Mutating a minibinder against a BON domain-containing protein

The target is a BON domain-containing protein from a Planctomycetales bacterium.

Target sequence: MTTKTIYPVSQNTSILLDNIHDALSQSPYLTRKLVHCEEMNGRVIVKGRVGTYFQKQMATEVLRNIDGVEQIENRLEVVWR

Starting minibinder sequence: DFDFEELFSAKYRDNPEVQELAKEIIALLKKLRELAKKNGKEKEFRVFIRVLRDSIKEVSEEGDLEDYIRALRDGKENTQIAINRLQ

Folding the sequences together gives this model.
């Protein structure tokens, strides 16, 4: 994105969350189950359950590439199968 | 130039299955690196390596041998997936 149209309102965080969800769903390495994000002022917290450590770390890298994400706190839990 | 041996923890290095998996992963990573170079995907390769390194480090610190071997098998599978997407 950088953008098509950006509305100058408090909705900037919801646009960022949409971009976050889209990016996570497009990764060939991630299953989009049980993963949710909270965002405030460019700080993103990702929570939920993934099946492998690779998936946990890939979530961080996917989020890092998103314009507007300044800090990432990865709280995903690796759940054995 | 990154030394792929540095991806793997010394903690379990003497285990025969770990040694075999590490050798297989290194071979696949060399193939992936060449494919990434041919396809102009060197940045994506560096991201893949960072993700793999960080995941192996985390499991070596938090898991037992079974968890580590499972993580290496997953890493092998993900490397093969990446190769297949570039061929």
């Amino acid at each position: 994105m950088t953008t098509k149209t950006i509305y100058p309102v408090s909705q900037n965080t919801s646009i960022l969350l949409d971009n976050i969800h889209d990016a996570l769903s497009q990764s060939p390495y991630l299953t989009r189950k049980l993963v949710h994000c909270e965002e405030m002022n460019g700080r993103v917290i990702v929570k939920g359950r993934v099946g492998t450590y690779f998936q946990k770390q890939m979530a961080t890298e996917v989020l890092r590439n998103i314009d507007g994400v300044e800090q990432i706190e990865n709280r995903l839990e690796v759940v054995w199968r | 130039d990154f030394d792929f041996e540095e991806l793997f923890s010394a903690k379990y290095r003497d285990n025969p299955e770990v040694q075999e998996l590490a050798k297989e992963i290194i071979a696949l990573l060399k193939k992936l690196r060449e494919l990434a170079k041919k396809n102009g995907k060197e940045k994506e390769f560096r991201v893949f390596i960072r993700v793999l390194r960080d995941s192996i480090k985390e499991v070596s610190e938090e898991g037992d041998l079974e968890d580590y071997i499972r993580a290496l098998r997953d890493g092998k599978e993900n490397t093969q997936i990446a190769i297949n997407r570039l061929q």

All structures and binding effects described here are computed predictions, and none is an experimental measurement.

What does Ser55→Leu, in the binder's second helix, do to the starting design? Predicted binding is far weaker. The serine sits against the target's Tyr53, Phe54 and Gln57, whereas the leucine variant cannot be placed reliably on the target. The space probably cannot hold so large a side chain, and serine stays.

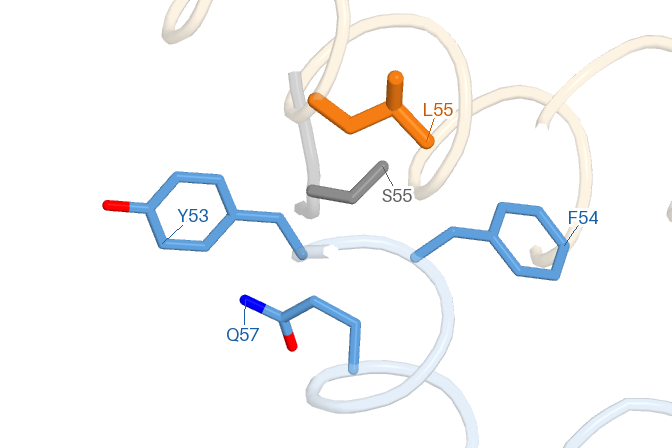
Ser55→Leu, with the old side chain in gray, the new one in orange, and target residues Tyr53, Phe54 and Gln57 in blue. The close-ups each come from a single predicted structure, whose polar contacts are dashed; the text follows the consensus of the predictions, so the two can differ.

How does Ile81→Pro, in the third helix, fare? It ranks about the same and is not kept. Isoleucine only grazes the target's Tyr29, while proline rests on both Pro28 and Tyr29. The binder also shifts, gaining contacts with target Tyr53 and Trp80 and losing others with Thr52 and Phe54, so gains and losses may cancel.

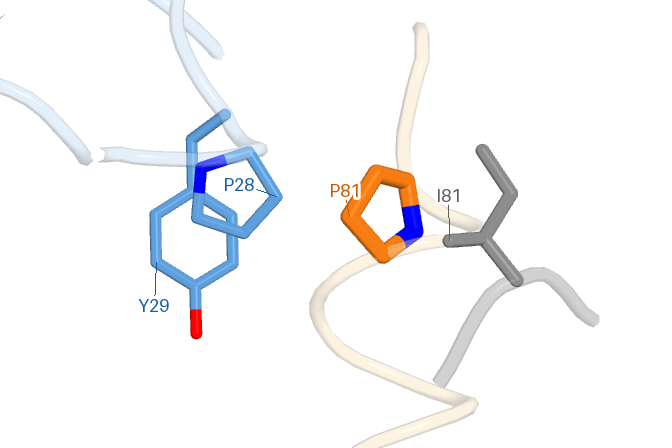
Ile81→Pro beside the target's Pro28 and Tyr29.

What follows from Asp74→Glu, also in the third helix? Predicted affinity falls. Aspartate lies against the target's Thr52 and hydrogen-bonds to it. Glutamate keeps the contact but loses the bond. Since the charge is unchanged, the longer side chain probably just positions its carboxylate less well.

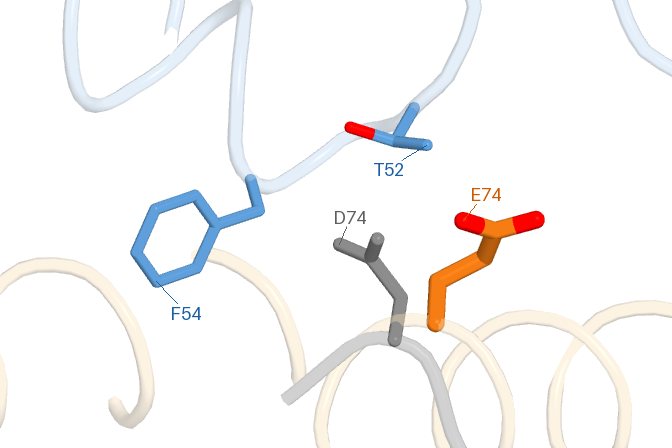
Asp74→Glu with target residues Thr52 and Phe54.

Does Asp54→Gln, in the second helix, make a difference? Computed binding is essentially unchanged. Both side chains lean on the target's Gln57, so trading a short acid for a longer, neutral amide brings no new interaction. The starting sequence remains the best design so far.

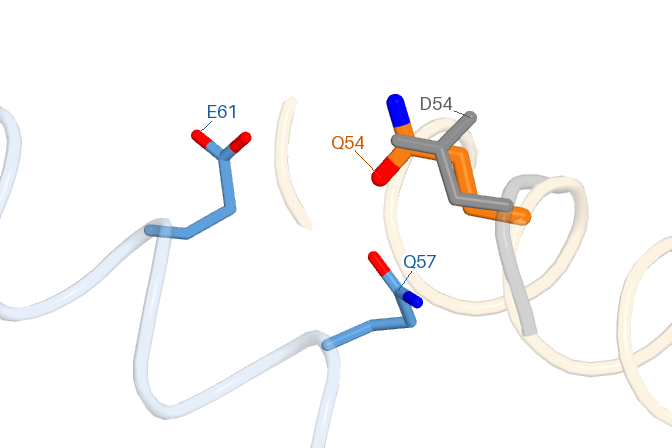
Asp54→Gln near the target's Gln57 and Glu61.

What about Val51→His, a turn earlier in that helix? The mutation is computed to be unfavorable. Valine nestles among the target's Phe54, Gln57, Met58 and Glu61. Histidine adds a hydrogen bond to Glu61 but loses touch with Met58, and contacts elsewhere rearrange. The ring may be too bulky here for a new hydrogen bond to compensate.

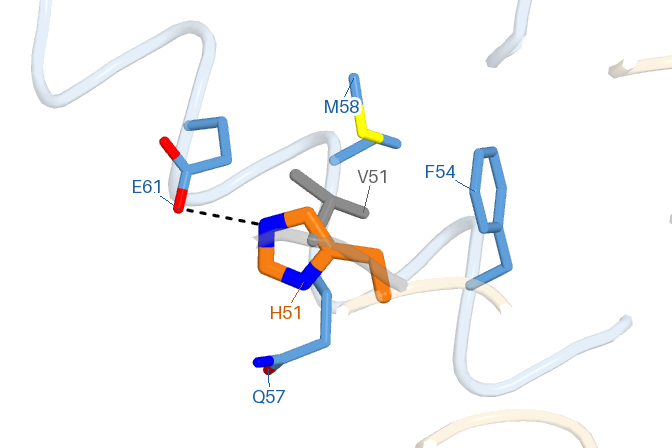
Val51→His among target residues Phe54, Gln57, Met58 and Glu61.

How does the design respond to Ser55→Thr? It ranks worse. Threonine retains serine's contacts with the target's Tyr53 and Phe54 but gives up Gln57. Together with the leucine result, this suggests a fit so close that even an extra methyl group has a cost.

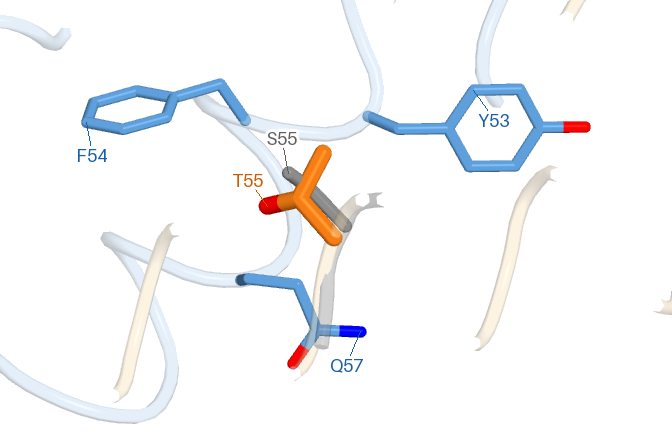
Ser55→Thr with the target's Tyr53, Phe54 and Gln57.

What is the effect of Leu52→Glu, in the second helix? Computed binding goes down sharply. Leucine lies against the aromatic ring of the target's Phe54, and with glutamate no dependable bound arrangement emerges. A likely reason is that a carboxylate gives up favorable contact with water when buried beside a nonpolar ring.

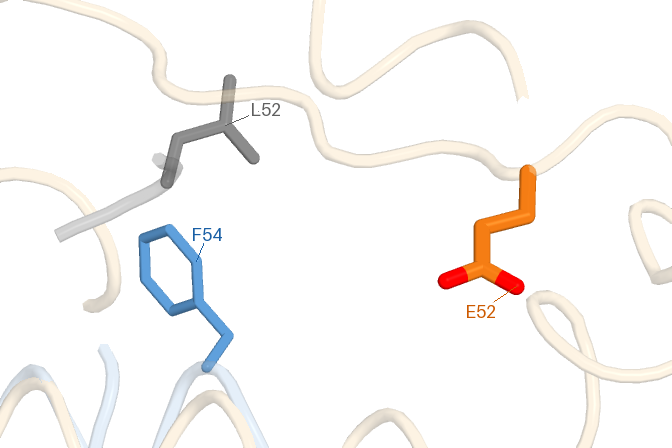
Leu52→Glu beside target Phe54, with the variant laid onto the earlier design's pose.

Where does Val51→Ala leave the design? Predicted binding is stronger, and this becomes the best design so far. Alanine still meets the target's Phe54, Gln57 and Met58 but no longer reaches Glu61. Given the histidine result, a smaller side chain plausibly lets the second helix settle more comfortably against the target. Later steps carry this mutation.

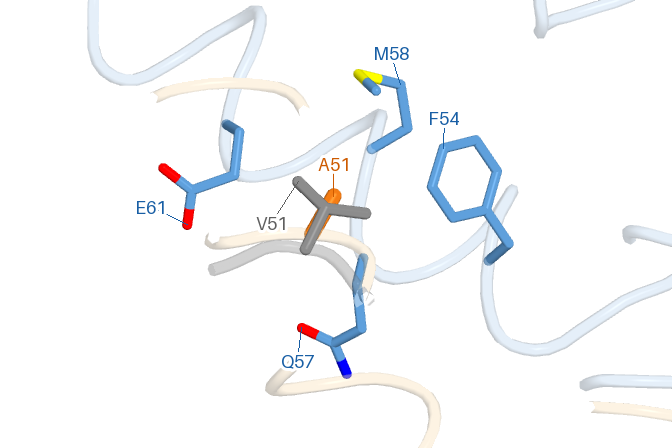
Val51→Ala among the target's Phe54, Gln57, Met58 and Glu61.

What happens when Glu58→Lys is added in the second helix? Predicted affinity falls. Glutamate rests against the target's Tyr53 and Lys56, forms a salt bridge with Lys56 and hydrogen-bonds to Gln57. Lysine keeps only the Tyr53 contact. Losing the polar interactions probably explains the drop, and a positive charge near target Lys56 may add to it.

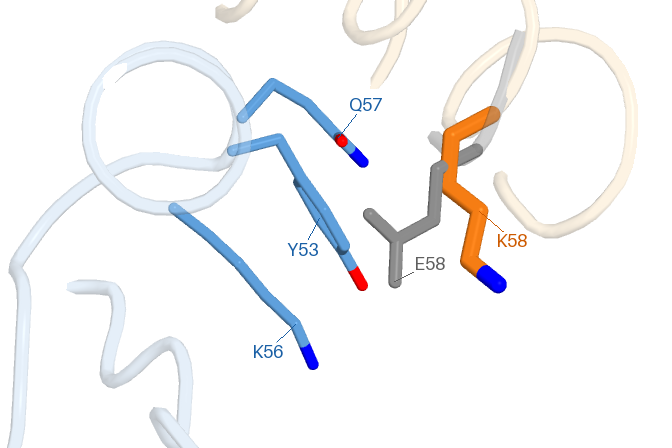
Glu58→Lys with target residues Tyr53, Lys56 and Gln57.

How does Ala51→Arg compare with the best design so far? It ranks far worse. Alanine tucks against the target's Phe54, Gln57 and Met58, but arginine leaves the binder without a convincing position on the target. The outcomes at this site follow size, from alanine through valine and histidine to arginine, which points to crowding.

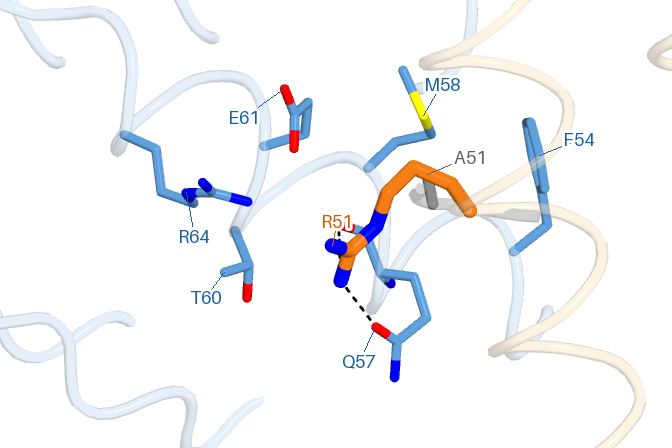
Ala51→Arg with surrounding target residues, including Phe54, Gln57, Met58 and Glu61.

What does Asp54→Asn do? Computed binding goes up, and the mutation joins Ala51 in the best design so far. Aspartate held its negative charge near the target's Glu61. Asparagine hydrogen-bonds to that glutamate instead, while staying against target Gln57. Glutamine also removed the charge, with no benefit, so the shorter amide's geometry may be what counts, although glutamine was tried while the binder still had Val51.

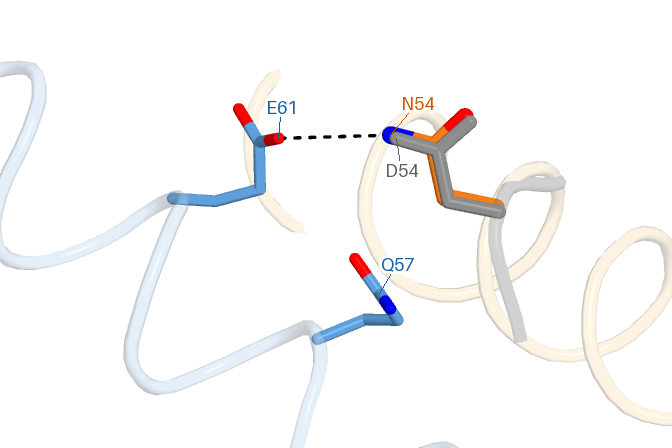
Asp54→Asn beside the target's Gln57 and Glu61.

Does Ile81→Glu change anything? Predicted affinity holds about level, and isoleucine stays. Its faint touch on the target's Tyr29 gives way to no lasting contact, while the binder's Arg85 picks up a hydrogen bond to that tyrosine. As the proline step also suggests, little seems to depend on binder position 81.

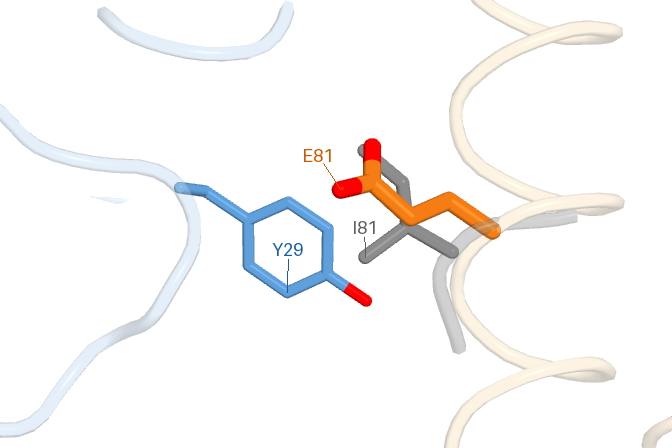
Ile81→Glu near the target's Tyr29.

What comes of Arg70→Lys, in the third helix? The design ranks about the same, so the mutation is not carried forward. Arginine and lysine both lie against the target's Trp80. Each is long, flexible and positively charged, which may make them interchangeable here.

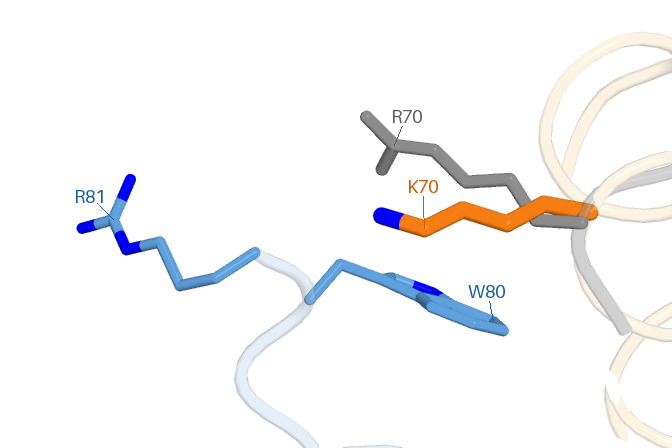
Arg70→Lys with target residues Trp80 and Arg81.

How does Phe48→Pro, in the second helix, turn out? It is computed to be strongly unfavorable. Phenylalanine presses against the target's Tyr29 and Phe54 in an aromatic cluster. Proline merely brushes these and Met58, and the binder's Val47 loses contact with target Glu61. Proline also lacks the backbone NH that helices use for hydrogen bonding, so both lost packing and helix distortion could contribute.

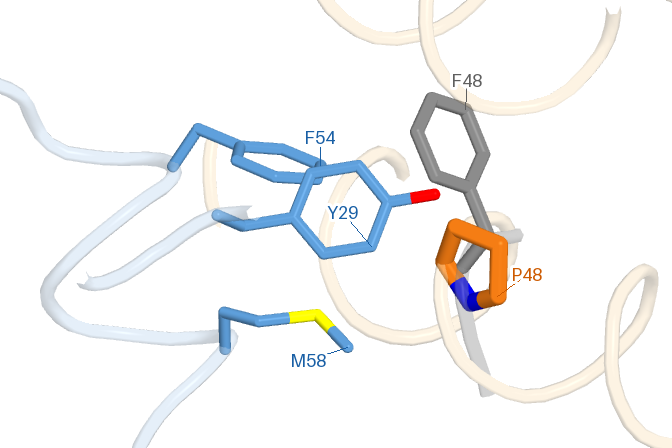
Phe48→Pro beside the target's Tyr29, Phe54 and Met58.

And Asp74→Pro? Predicted binding is weaker. Aspartate's contact with the target's Thr52 is replaced by a proline contact with target Phe54, and the binder's Ile81 now reaches target Pro28. Proline may strain the helix, but glutamate's result suggests that aspartate's particular fit with Thr52 matters too.

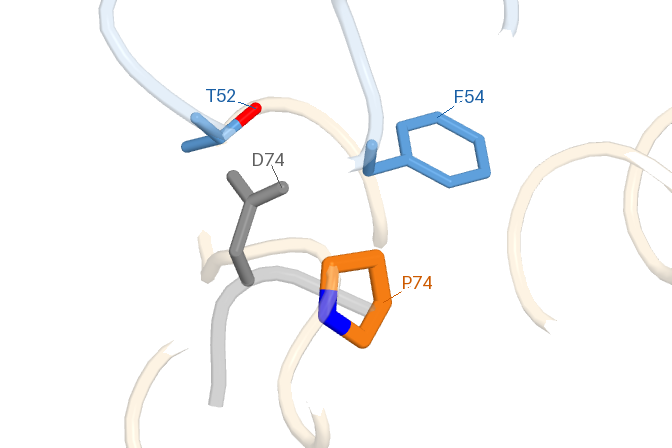
Asp74→Pro with the target's Thr52 and Phe54.

What is the result of Glu58→Met? Computed binding goes down. Methionine preserves the packing against the target's Tyr53 and Lys56, but not the salt bridge to Lys56 or the hydrogen bond to Gln57. A new contact between binder Lys43 and target Asn65 does not offset this. As with lysine, the missing carboxylate is the likely cause.

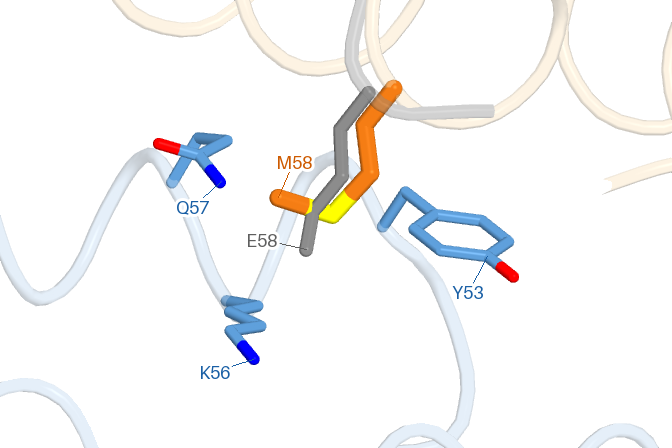
Glu58→Met near the target's Tyr53, Lys56 and Gln57.

How does Arg70→His fare? Predicted affinity rises, and the mutation is kept. Histidine rests on the target's Trp80, as arginine did. The new contacts lie nearby, where the binder's Asp64 and Glu66 form salt bridges with target Arg81 and Glu66 also meets Trp80. Since lysine made no difference, a compact, mostly neutral ring may be what lets Arg81 approach these acids.

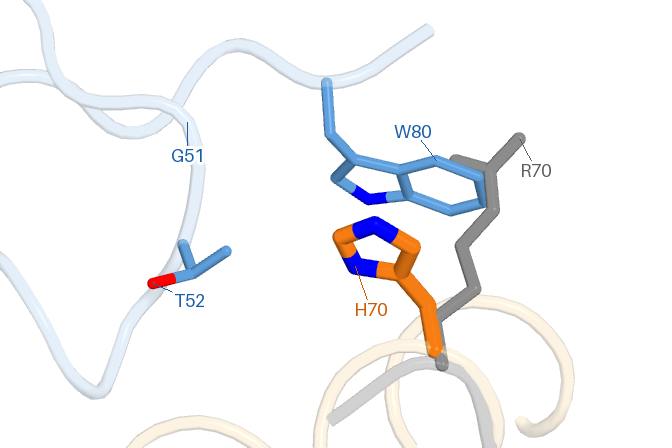
Arg70→His with target residues Gly51, Thr52 and Trp80.

The best design overall carries Val51→Ala + Asp54→Asn + Arg70→His. It ranks far better than the starting design, and its interface is predicted with confidence.

Final sequence: DFDFEELFSAKYRDNPEVQELAKEIIALLKKLRELAKKNGKEKEFRVFIRALRNSIKEVSEEGDLEDYIHALRDGKENTQIAINRLQ

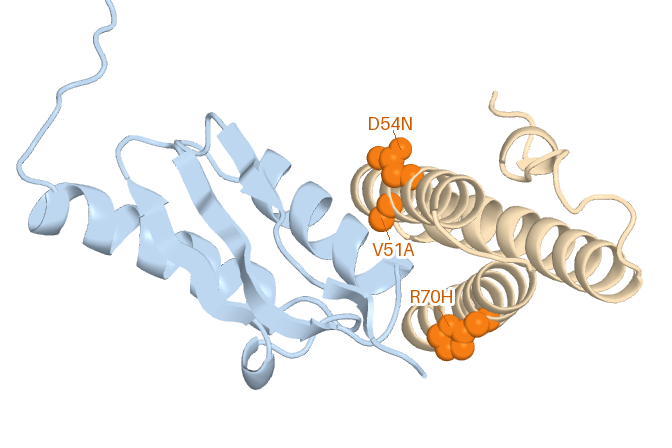
The whole final complex, with the target in pale blue, the binder in pale orange and the side chains that differ from the start as orange spheres.

The predictions favor a binder whose second helix lies close against the target's helical stretch from Tyr53 to Glu61. The binder's Phe48 and Leu52 supply large nonpolar side chains around target Phe54, while its Ala51 and Ser55 stay small where room appears scarce. Specific polar partners flank this core: binder Glu58 pairs with target Lys56 and Gln57, and the short, neutral amide of binder Asn54 bonds to target Glu61.

Along the third helix, the predictions favor aspartate at binder position 74 for target Thr52, and histidine at position 70 against target Trp80, with nearby binder acids meeting target Arg81. Binder position 81 tolerates both replacements tried. For stronger predicted binding, the changes to avoid in the binder are added bulk at 51 or 55, an acid at 52, proline at 48, loss of the carboxylate at 58, and a longer acid or proline at 74.